# Designing an antibody against an anti-sigma factor antagonist

The target is an anti-sigma factor antagonist from Ectothiorhodospiraceae, or possibly one domain of it. Its site spans helices and neighboring loops, mixing hydrophobic side chains with serines and charged residues.

Target sequence: MQVNEETIDGVLVVSPAGRLDSNTSPEFEAHLFQRMEEHPSLVIRFGDVDYISSAGLRVMLMTAKKVKQNGGRLVLCEIGDPIREVFEISGFLTILEVCDDPRGAVERVNA

Starting antibody Fv: VH: QVQLVQSGAEVKKPGASVKVSCKAFGYLSIIDLIHWVRQAPGQGLEWVGWINLNIGAKNYAQKFQGRVTMTRDTSISTAYMELSRLRSDDTAVYYCARLDWALQALDIWGQGTMVTVSS VL: DIQMTQSPSSVSASVGDRVTIACRASESDEKYVNWYQQRPGKAPQLLIYATSKLQSGVPSRFSGSGSGTDFTLTINSLQPEDFATYYCQQIQIYTATFGGGTKLEIK

Computed backbone of the complex, before any changes:
Amino acid sequence: MQVNEETIDGVLVVSPAGRLDSNTSPEFEAHLFQRMEEHPSLVIRFGDVDYISSAGLRVMLMTAKKVKQNGGRLVLCEIGDPIREVFEISGFLTILEVCDDPRGAVERVNA
Amino acid sequence: QVQLVQSGAEVKKPGASVKVSCKAFGYLSIIDLIHWVRQAPGQGLEWVGWINLNIGAKNYAQKFQGRVTMTRDTSISTAYMELSRLRSDDTAVYYCARLDWALQALDIWGQGTMVTVSS
Amino acid sequence: DIQMTQSPSSVSASVGDRVTIACRASESDEKYVNWYQQRPGKAPQLLIYATSKLQSGVPSRFSGSGSGTDFTLTINSLQPEDFATYYCQQIQIYTATFGGGTKLEIK
């Protein structure tokens, strides 16, 4: 799983690509948790994520919990229809803050 | 701590319906699911479906599509499973169980409700 | 759909024995397997989650392992309270799947 990063207005923006499943989730979680040691808030761009499993949902839950514990803010953006459907059916849209694009997400983190 | 308490045993005739309740005591996360699992006498565990108690999203095993209905009453923290057009092979103990997404597992189980279908 | 196959369907063992129960998933997209213990007349109880993590209060004589589609539950030094039926299980996004169960009986 490829993971790209950039900083926009002081906010870490993480862009995973491909599948977020039980094969890729452990490495992705470890990466996020390492980065959160220096970045209490972050934005995750889902634009290149084409699949999420139950293991991927768990990573999103654990990340959201850790960010809250750190006093930061997690915002997701660019969620494609297949991934959005999973979040809707599972109820994860009720605990995950989402918006359309990375600029809006960074603005929410910096608000 | 979360506890699940189910309604009492039911005896039904073939063709009838049964509605089993599962009341949650304590806090459920808004994304936690209530799964329904049944066990015929001497048999293994069979997944029936799930409902989110808080938001009402649900999904059923294909075997039960068209016969099972899962509902909830948020005011009393209770999930329901109704099974219609009962047959003798629906005789089973029906369990509710909480899915904890952090564990990806059914970590809390109700005590079970025996449903007997006999002529 | 995922299918979970457990083996053996039953095993006889003595107190103090080491027992291993196998579980095979038909697919590998969900690599985590849970194990449940069910004593006669009781509801199932979570024993192991995420393949190898012990649920709170579970004795260290229980362990789980696995990779790919093949998973095992091991009980070291069986105790009288361990004679029960064991189920493997996998959670998917929309569904859940149980193995057929393994009954552990006293020899």

All structures and effects on binding here are computed rather than measured, and may be mistaken. Antibody residues are marked heavy or light and numbered sequentially along each chain. Each mutant is built on and compared with the incumbent, the best design so far, and its swaps carry forward only if it takes that place.

## Heavy CDR1 and CDR3

Heavy Leu28 has no lasting contact with the target. What does swapping heavy Leu28 to Thr do?

The swap is predicted to be harmless, and the starting design stays. Threonine makes no lasting contact either, which probably explains the tie, although hydrogen bonds appear elsewhere.

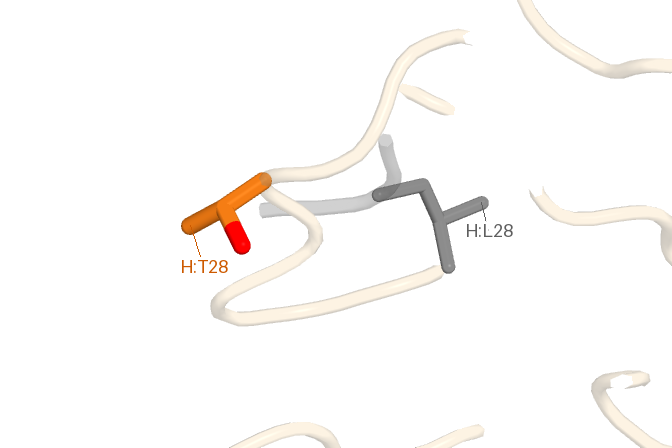
Heavy Leu28 to Thr, with the old side chain gray and the new one orange; target residues, blue in close-ups, are too distant to appear here. Here and below, any dashes link polar atoms that lie close in one sampled model; the text follows the consensus of the predictions, so the two can differ.

Heavy Gln104 hydrogen-bonds to target Ser54 and lies against target Arg58. How does heavy Gln104 to Ile fare?

Computed binding goes up sharply, and this mutant becomes the incumbent. Isoleucine gives up the hydrogen bond and rests against both residues, while light Glu30 gains a bond to target Ser53 and light Tyr94 reaches target Val86. A compact nonpolar shape seems to suit this spot, perhaps because even arginine offers a hydrocarbon stretch to lean on.

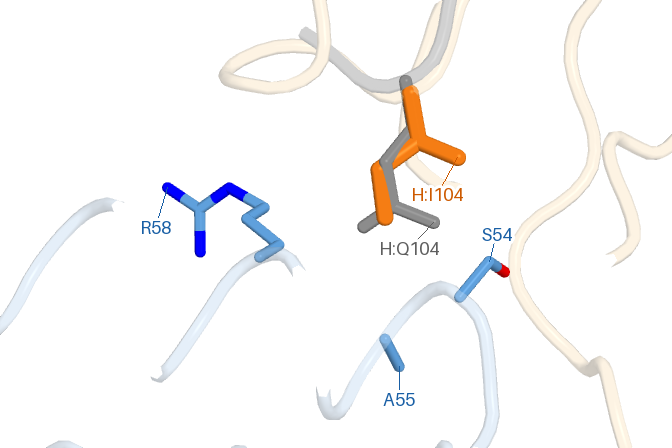
Heavy Gln104 to Ile, with target Ser54, Ala55 and Arg58.

## The light loops and heavy CDR2

Light Asp29 forms a salt bridge with target Arg19, sits near the like charge of target Asp21, and bonds through its backbone to target Ser22. What follows from light Asp29 to Gln?

The swap is predicted to be harmful. Glutamine keeps the backbone bond but offers Arg19 only a neutral hydrogen bond. The salt bridge apparently outweighs any repulsion from Asp21.

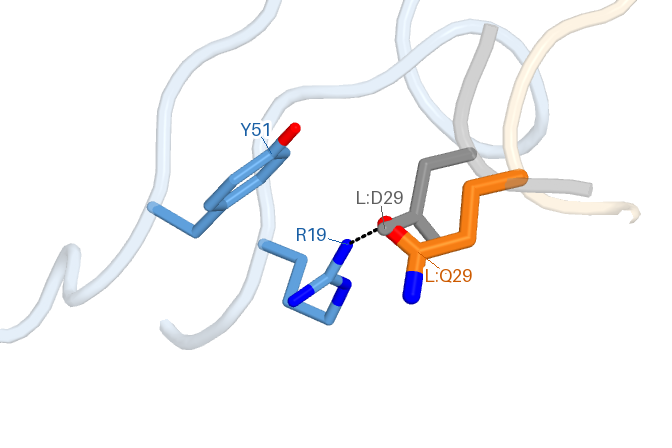
Light Asp29 to Gln, with target Arg19 and Tyr51.

Heavy Asn54 has no regular target partner, while the backbone of light Ile91 bonds to target Ser54. What if heavy Asn54 to Asp accompanies light Ile91 to Phe?

Computed binding goes down steeply. Aspartate finds no partner, phenylalanine only grazes Ser54, and light Glu30 loses a hydrogen bond to that serine. The ring may disturb this polar cluster, though the two swaps cannot be judged separately.

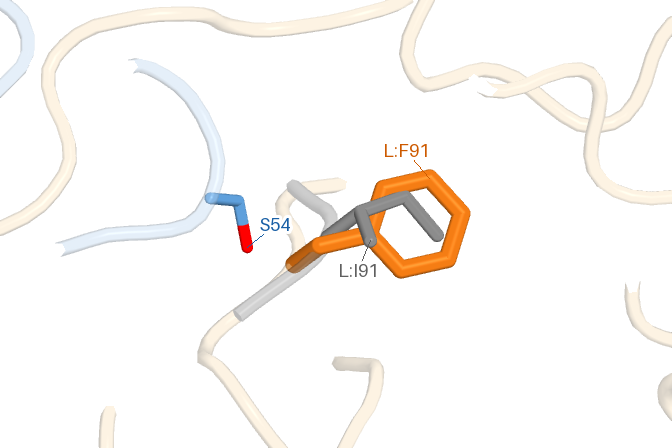
Light Ile91 to Phe, with target Ser54.

Heavy Trp50 rests on target Ile89, and light Ile93 nestles among target Ser53, Ser54, Leu57 and Val86. What comes of heavy Trp50 to Val with light Ile93 to Ser?

The pair is predicted to be very harmful. Valine falls short of the target, and serine trades isoleucine's contacts for a hydrogen bond to the backbone of target Ile52. Lost hydrophobic contact at either position or both is the likely cost.

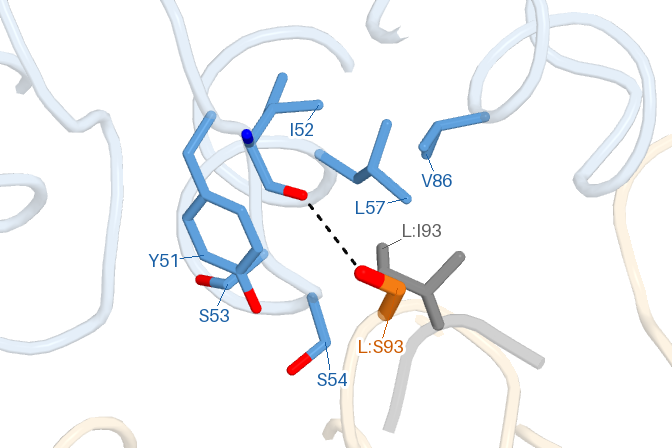
Light Ile93 to Ser, with target Ile52, Ser53, Ser54, Leu57 and Val86.

Light Tyr32 touches target Ala55. How does light Tyr32 to Leu fare alongside light Ile93 to His, which replaces the side chain against target Leu57 and Val86?

There is a large drop in computed binding. Leucine meets target Ser22 instead of Ala55, while histidine lies against target Tyr51 and bonds through its backbone to target Ser54. Leaving Leu57 and Val86 may be costly, but neither swap is tested alone.

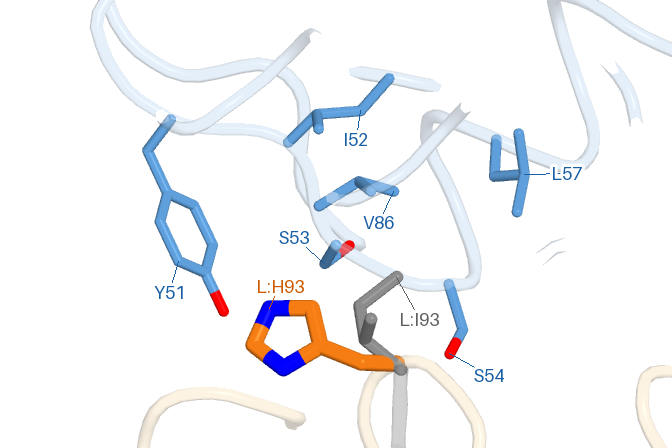
Light Ile93 to His, with target Tyr51, Ser54, Leu57 and Val86.

Heavy Ala57 just brushes target Ile89. What does heavy Ala57 to Tyr change?

Computed binding holds about level, so alanine stays. Tyrosine lies across target Glu88 and Ile89, which suggests that extra contact area alone earns little here.

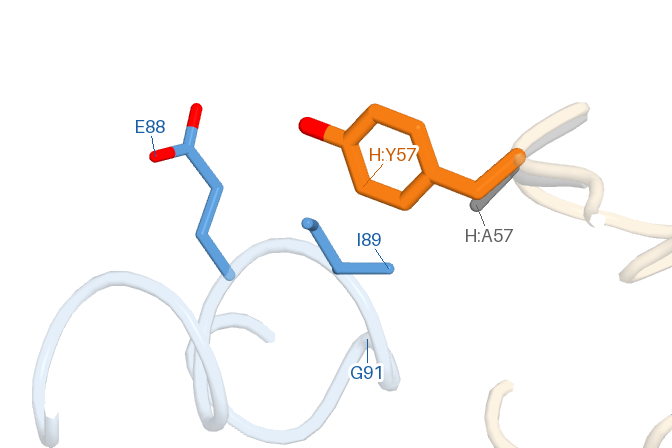
Heavy Ala57 to Tyr, with target Glu88, Ile89 and Gly91.

## Around target Arg58 and Ile89

The backbone of heavy Ala102 bonds to target Arg58, and light Ile93 touches target Ser53, Ser54, Leu57 and Val86. What happens with heavy Ala102 to Tyr plus light Ile93 to Phe?

This mutant is predicted to be strongly harmful. Tyrosine keeps the bond and reaches target Leu61, Met62 and Lys65, while phenylalanine contacts target Leu57, Val86, Ile89 and Ser90. However, light Glu30 and light Ile91 lose their hydrogen bonds to Ser54, so bulk from either swap may displace the light loops.

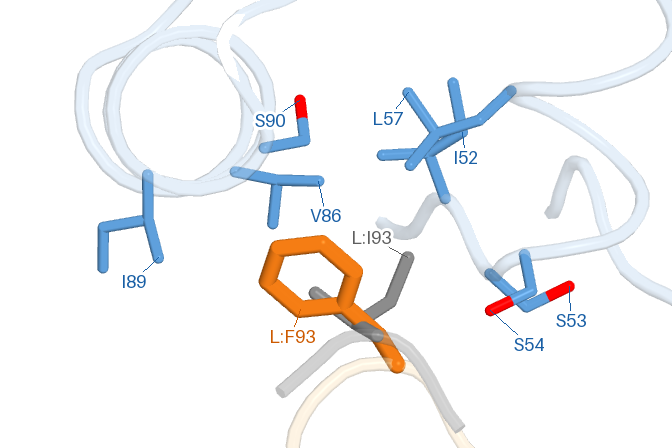
Light Ile93 to Phe, with target Ser54, Leu57, Val86, Ile89 and Ser90.

Heavy Ala57 still only skims target Ile89. How does heavy Ala57 to Ser compare?

The swap is predicted to be helpful and joins heavy Ile104 in the incumbent. Serine sits against Ile89 and hydrogen-bonds to its backbone. A hydroxyl on a short side chain appears well placed for this bond, which tyrosine does not make.

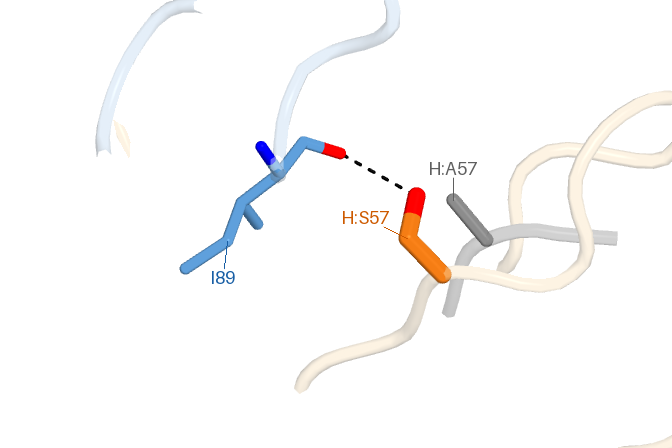
Heavy Ala57 to Ser, with target Ile89.

Heavy Ala102 uses its backbone to hold target Arg58. What does heavy Ala102 to Ser do?

It is predicted to be harmless, and the incumbent stands. The bond survives, presumably because either small side chain lets the backbone sit the same way.

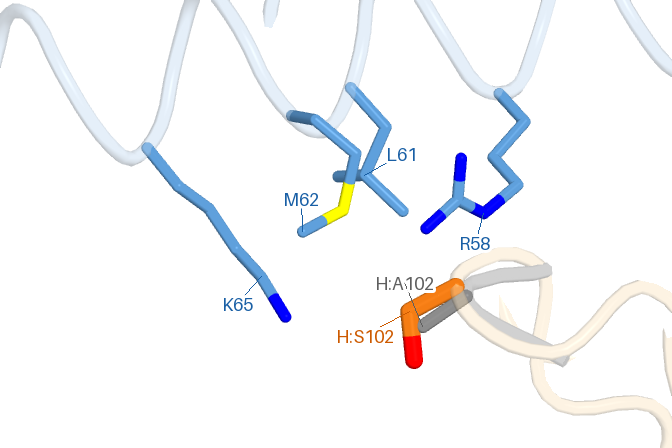
Heavy Ala102 to Ser, with target Arg58, Leu61, Met62 and Lys65.

Heavy Leu33 grazes target Ser90, and light Tyr94 covers target Val86 and Ile89. What results from heavy Leu33 to Ile with light Tyr94 to Val?

Computed binding goes far down. Isoleucine has no persistent contact, and valine retains only a faint touch on Ile89. Losing the ring's reach is a plausible cause, though the heavy swap may contribute.

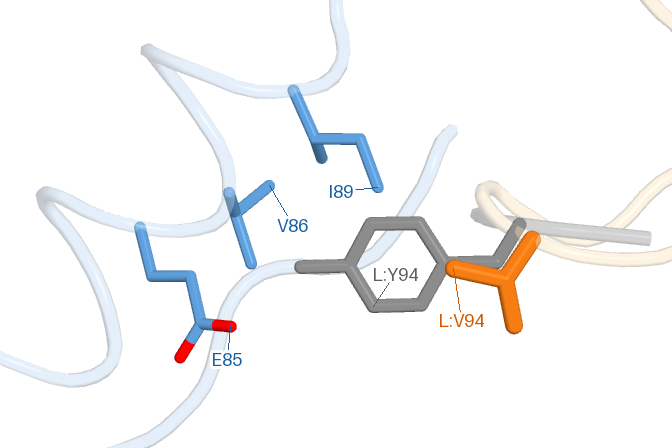
Light Tyr94 to Val, with target Glu85, Val86 and Ile89.

Heavy Trp101 spans target Ser54, Leu57 and Phe92. How does heavy Trp101 to Phe fare?

The swap is predicted to be harmful. Phenylalanine keeps Leu57 and Phe92 but misses Ser54, and light Ile91 loses its bond to that serine. The larger ring system of tryptophan probably bridges these surfaces better.

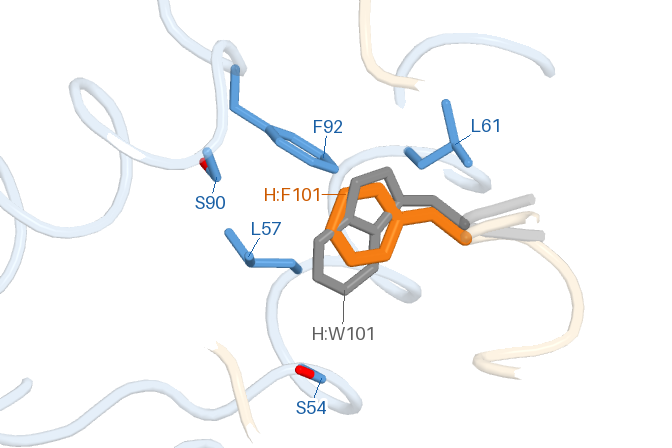
Heavy Trp101 to Phe, with target Ser54, Leu57 and Phe92.

## Light CDR1 and heavy CDR2

Light Tyr32 leans on target Ala55. What is the effect of light Tyr32 to Pro?

Computed binding goes down sharply. Proline leaves Ala55 and scarcely reaches target Ser22. It offers little replacement contact, and its constrained backbone may also reshape the loop.

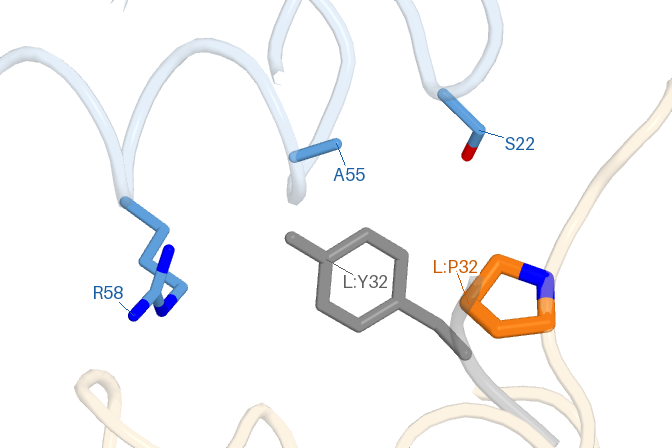
Light Tyr32 to Pro, with target Ser22, Ala55 and Arg58.

Heavy Ile55 lightly touches target Glu88, Ile89, Gly91 and Thr94. What follows from heavy Ile55 to Phe?

This swap is predicted to be very harmful. The ring settles against Gly91 and Thr94, while heavy Ile30 shifts from Thr94 to target Ile95. These contacts do not explain so large a loss.

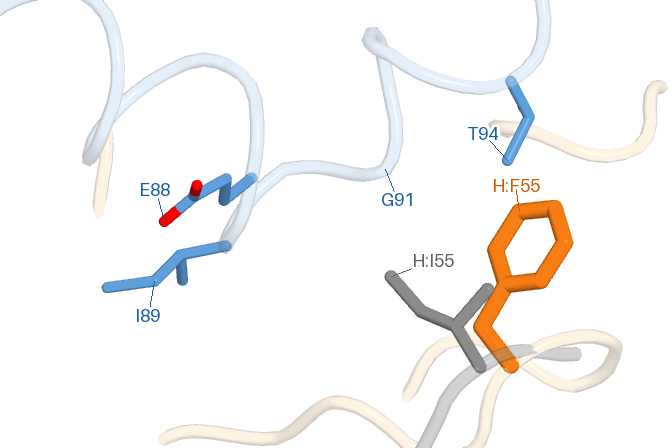
Heavy Ile55 to Phe, with target Glu88, Ile89, Gly91 and Thr94.

Heavy Asn52 makes glancing contact with target Ser90. What about heavy Asn52 to Phe?

Computed binding falls a long way. Phenylalanine reaches target Phe92 and Ile95, but heavy Ser57 loses its bond to the backbone of target Ile89. Making room for the ring may shift how the antibody sits.

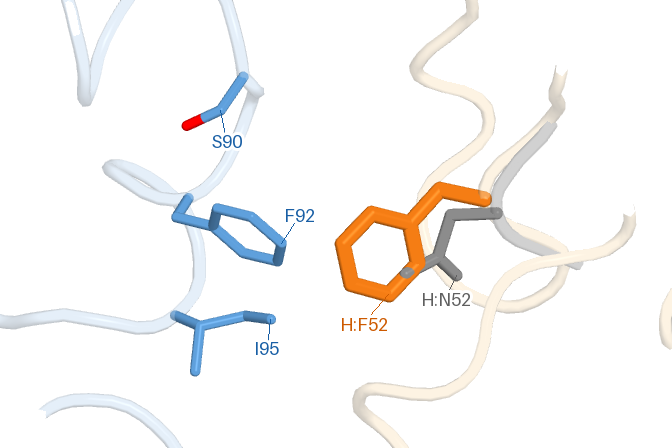
Heavy Asn52 to Phe, with the old antibody laid onto the new pose beside target Ser90, Phe92 and Ile95.

## Heavy CDR3 and both CDR1 loops

Heavy Ile104 rests against target Ser54 and Arg58. How does heavy Ile104 to Leu compare?

Computed binding goes down. Leucine keeps Ser54 but loses Arg58. Since the two side chains are isomers, the position of the branch seems to matter beyond hydrophobicity alone.

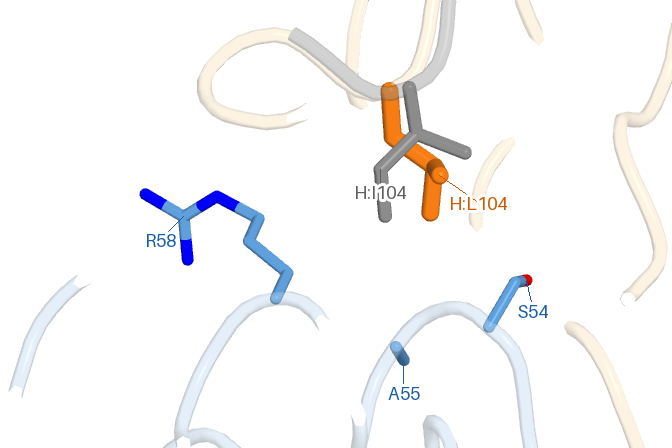
Heavy Ile104 to Leu, with target Ser54, Ala55 and Arg58.

Heavy Ile30 contacts target Thr94, and light Tyr32 contacts target Ala55. What comes of heavy Ile30 to Pro together with light Tyr32 to Glu?

The pair is predicted to be helpful, and both swaps enter the incumbent. Proline meets target Ile95, and glutamate forms a salt bridge with target Arg58. Heavy Asn52 gains a hydrogen bond to the backbone of target Ser90 and light Asp29 bonds to target Tyr51, while heavy Ala102 and light Ile91 lose their backbone bonds. Charge pairing or a stiffer heavy loop could explain the gain, but neither swap can be credited alone.

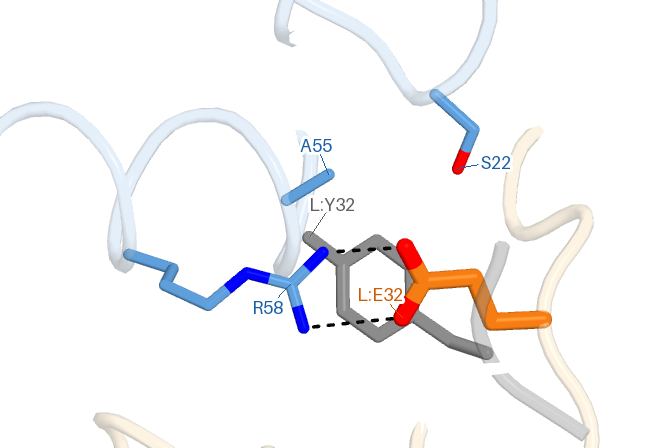
Light Tyr32 to Glu, with target Ser22, Ala55 and Arg58.

Heavy Trp101 still touches target Ser54, Leu57 and Phe92. What does heavy Trp101 to Leu do?

It sends computed binding down. Leucine contacts target Leu57, Arg58, Leu61 and Phe92 but, like phenylalanine, misses Ser54. Light Glu30 also loses its bond to that serine's backbone, again suggesting that tryptophan supports the neighboring polar contacts.

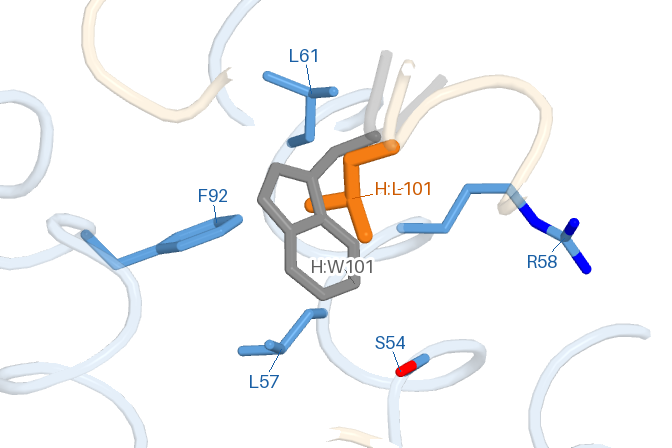
Heavy Trp101 to Leu, with target Ser54, Leu57, Arg58, Leu61 and Phe92.

## The whole interface

The best design of the series carries heavy Ile30 to Pro, heavy Ala57 to Ser, heavy Gln104 to Ile and light Tyr32 to Glu. Its computed binding is far above that of the start, and its interface is predicted with confidence.

Final sequence: VH: QVQLVQSGAEVKKPGASVKVSCKAFGYLSPIDLIHWVRQAPGQGLEWVGWINLNIGSKNYAQKFQGRVTMTRDTSISTAYMELSRLRSDDTAVYYCARLDWALIALDIWGQGTMVTVSS VL: DIQMTQSPSSVSASVGDRVTIACRASESDEKEVNWYQQRPGKAPQLLIYATSKLQSGVPSRFSGSGSGTDFTLTINSLQPEDFATYYCQQIQIYTATFGGGTKLEIK

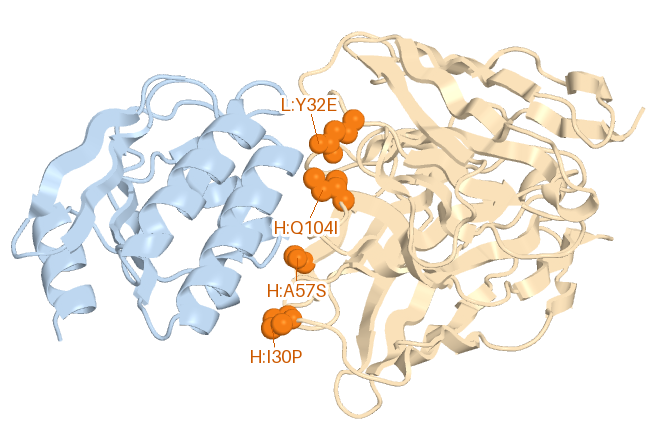
The final complex, with the target pale blue, the antibody pale orange and the side chains that differ from the start as orange spheres.

On the target's hydrophobic surface, the predictions favor tryptophan at heavy 101 across target Ser54, Leu57 and Phe92, and isoleucine at heavy 104 beside target Arg58. Paired swaps suggest also keeping light Ile93 against target Leu57 and Val86, and the rings of heavy Trp50 and light Tyr94 on target Ile89. Heavy Ile31 covers target Leu61, Phe92 and Ile95, though it is never varied.

Among polar contacts, they favor an acid at light 29 facing target Arg19, a small hydroxyl at heavy 57 for the backbone of target Ile89, and intact hydrogen bonds from light Glu30 to target Ser54. Glutamate at light 32, facing target Arg58, is favored in combination with proline at heavy 30.

The predictions argue against phenylalanine at heavy 52 or 55, proline at light 32, and smaller side chains at heavy 101. Added bulk is a poor trade in these models when it comes with the loss of the hydrogen bonds around target Ser54 or Ile89.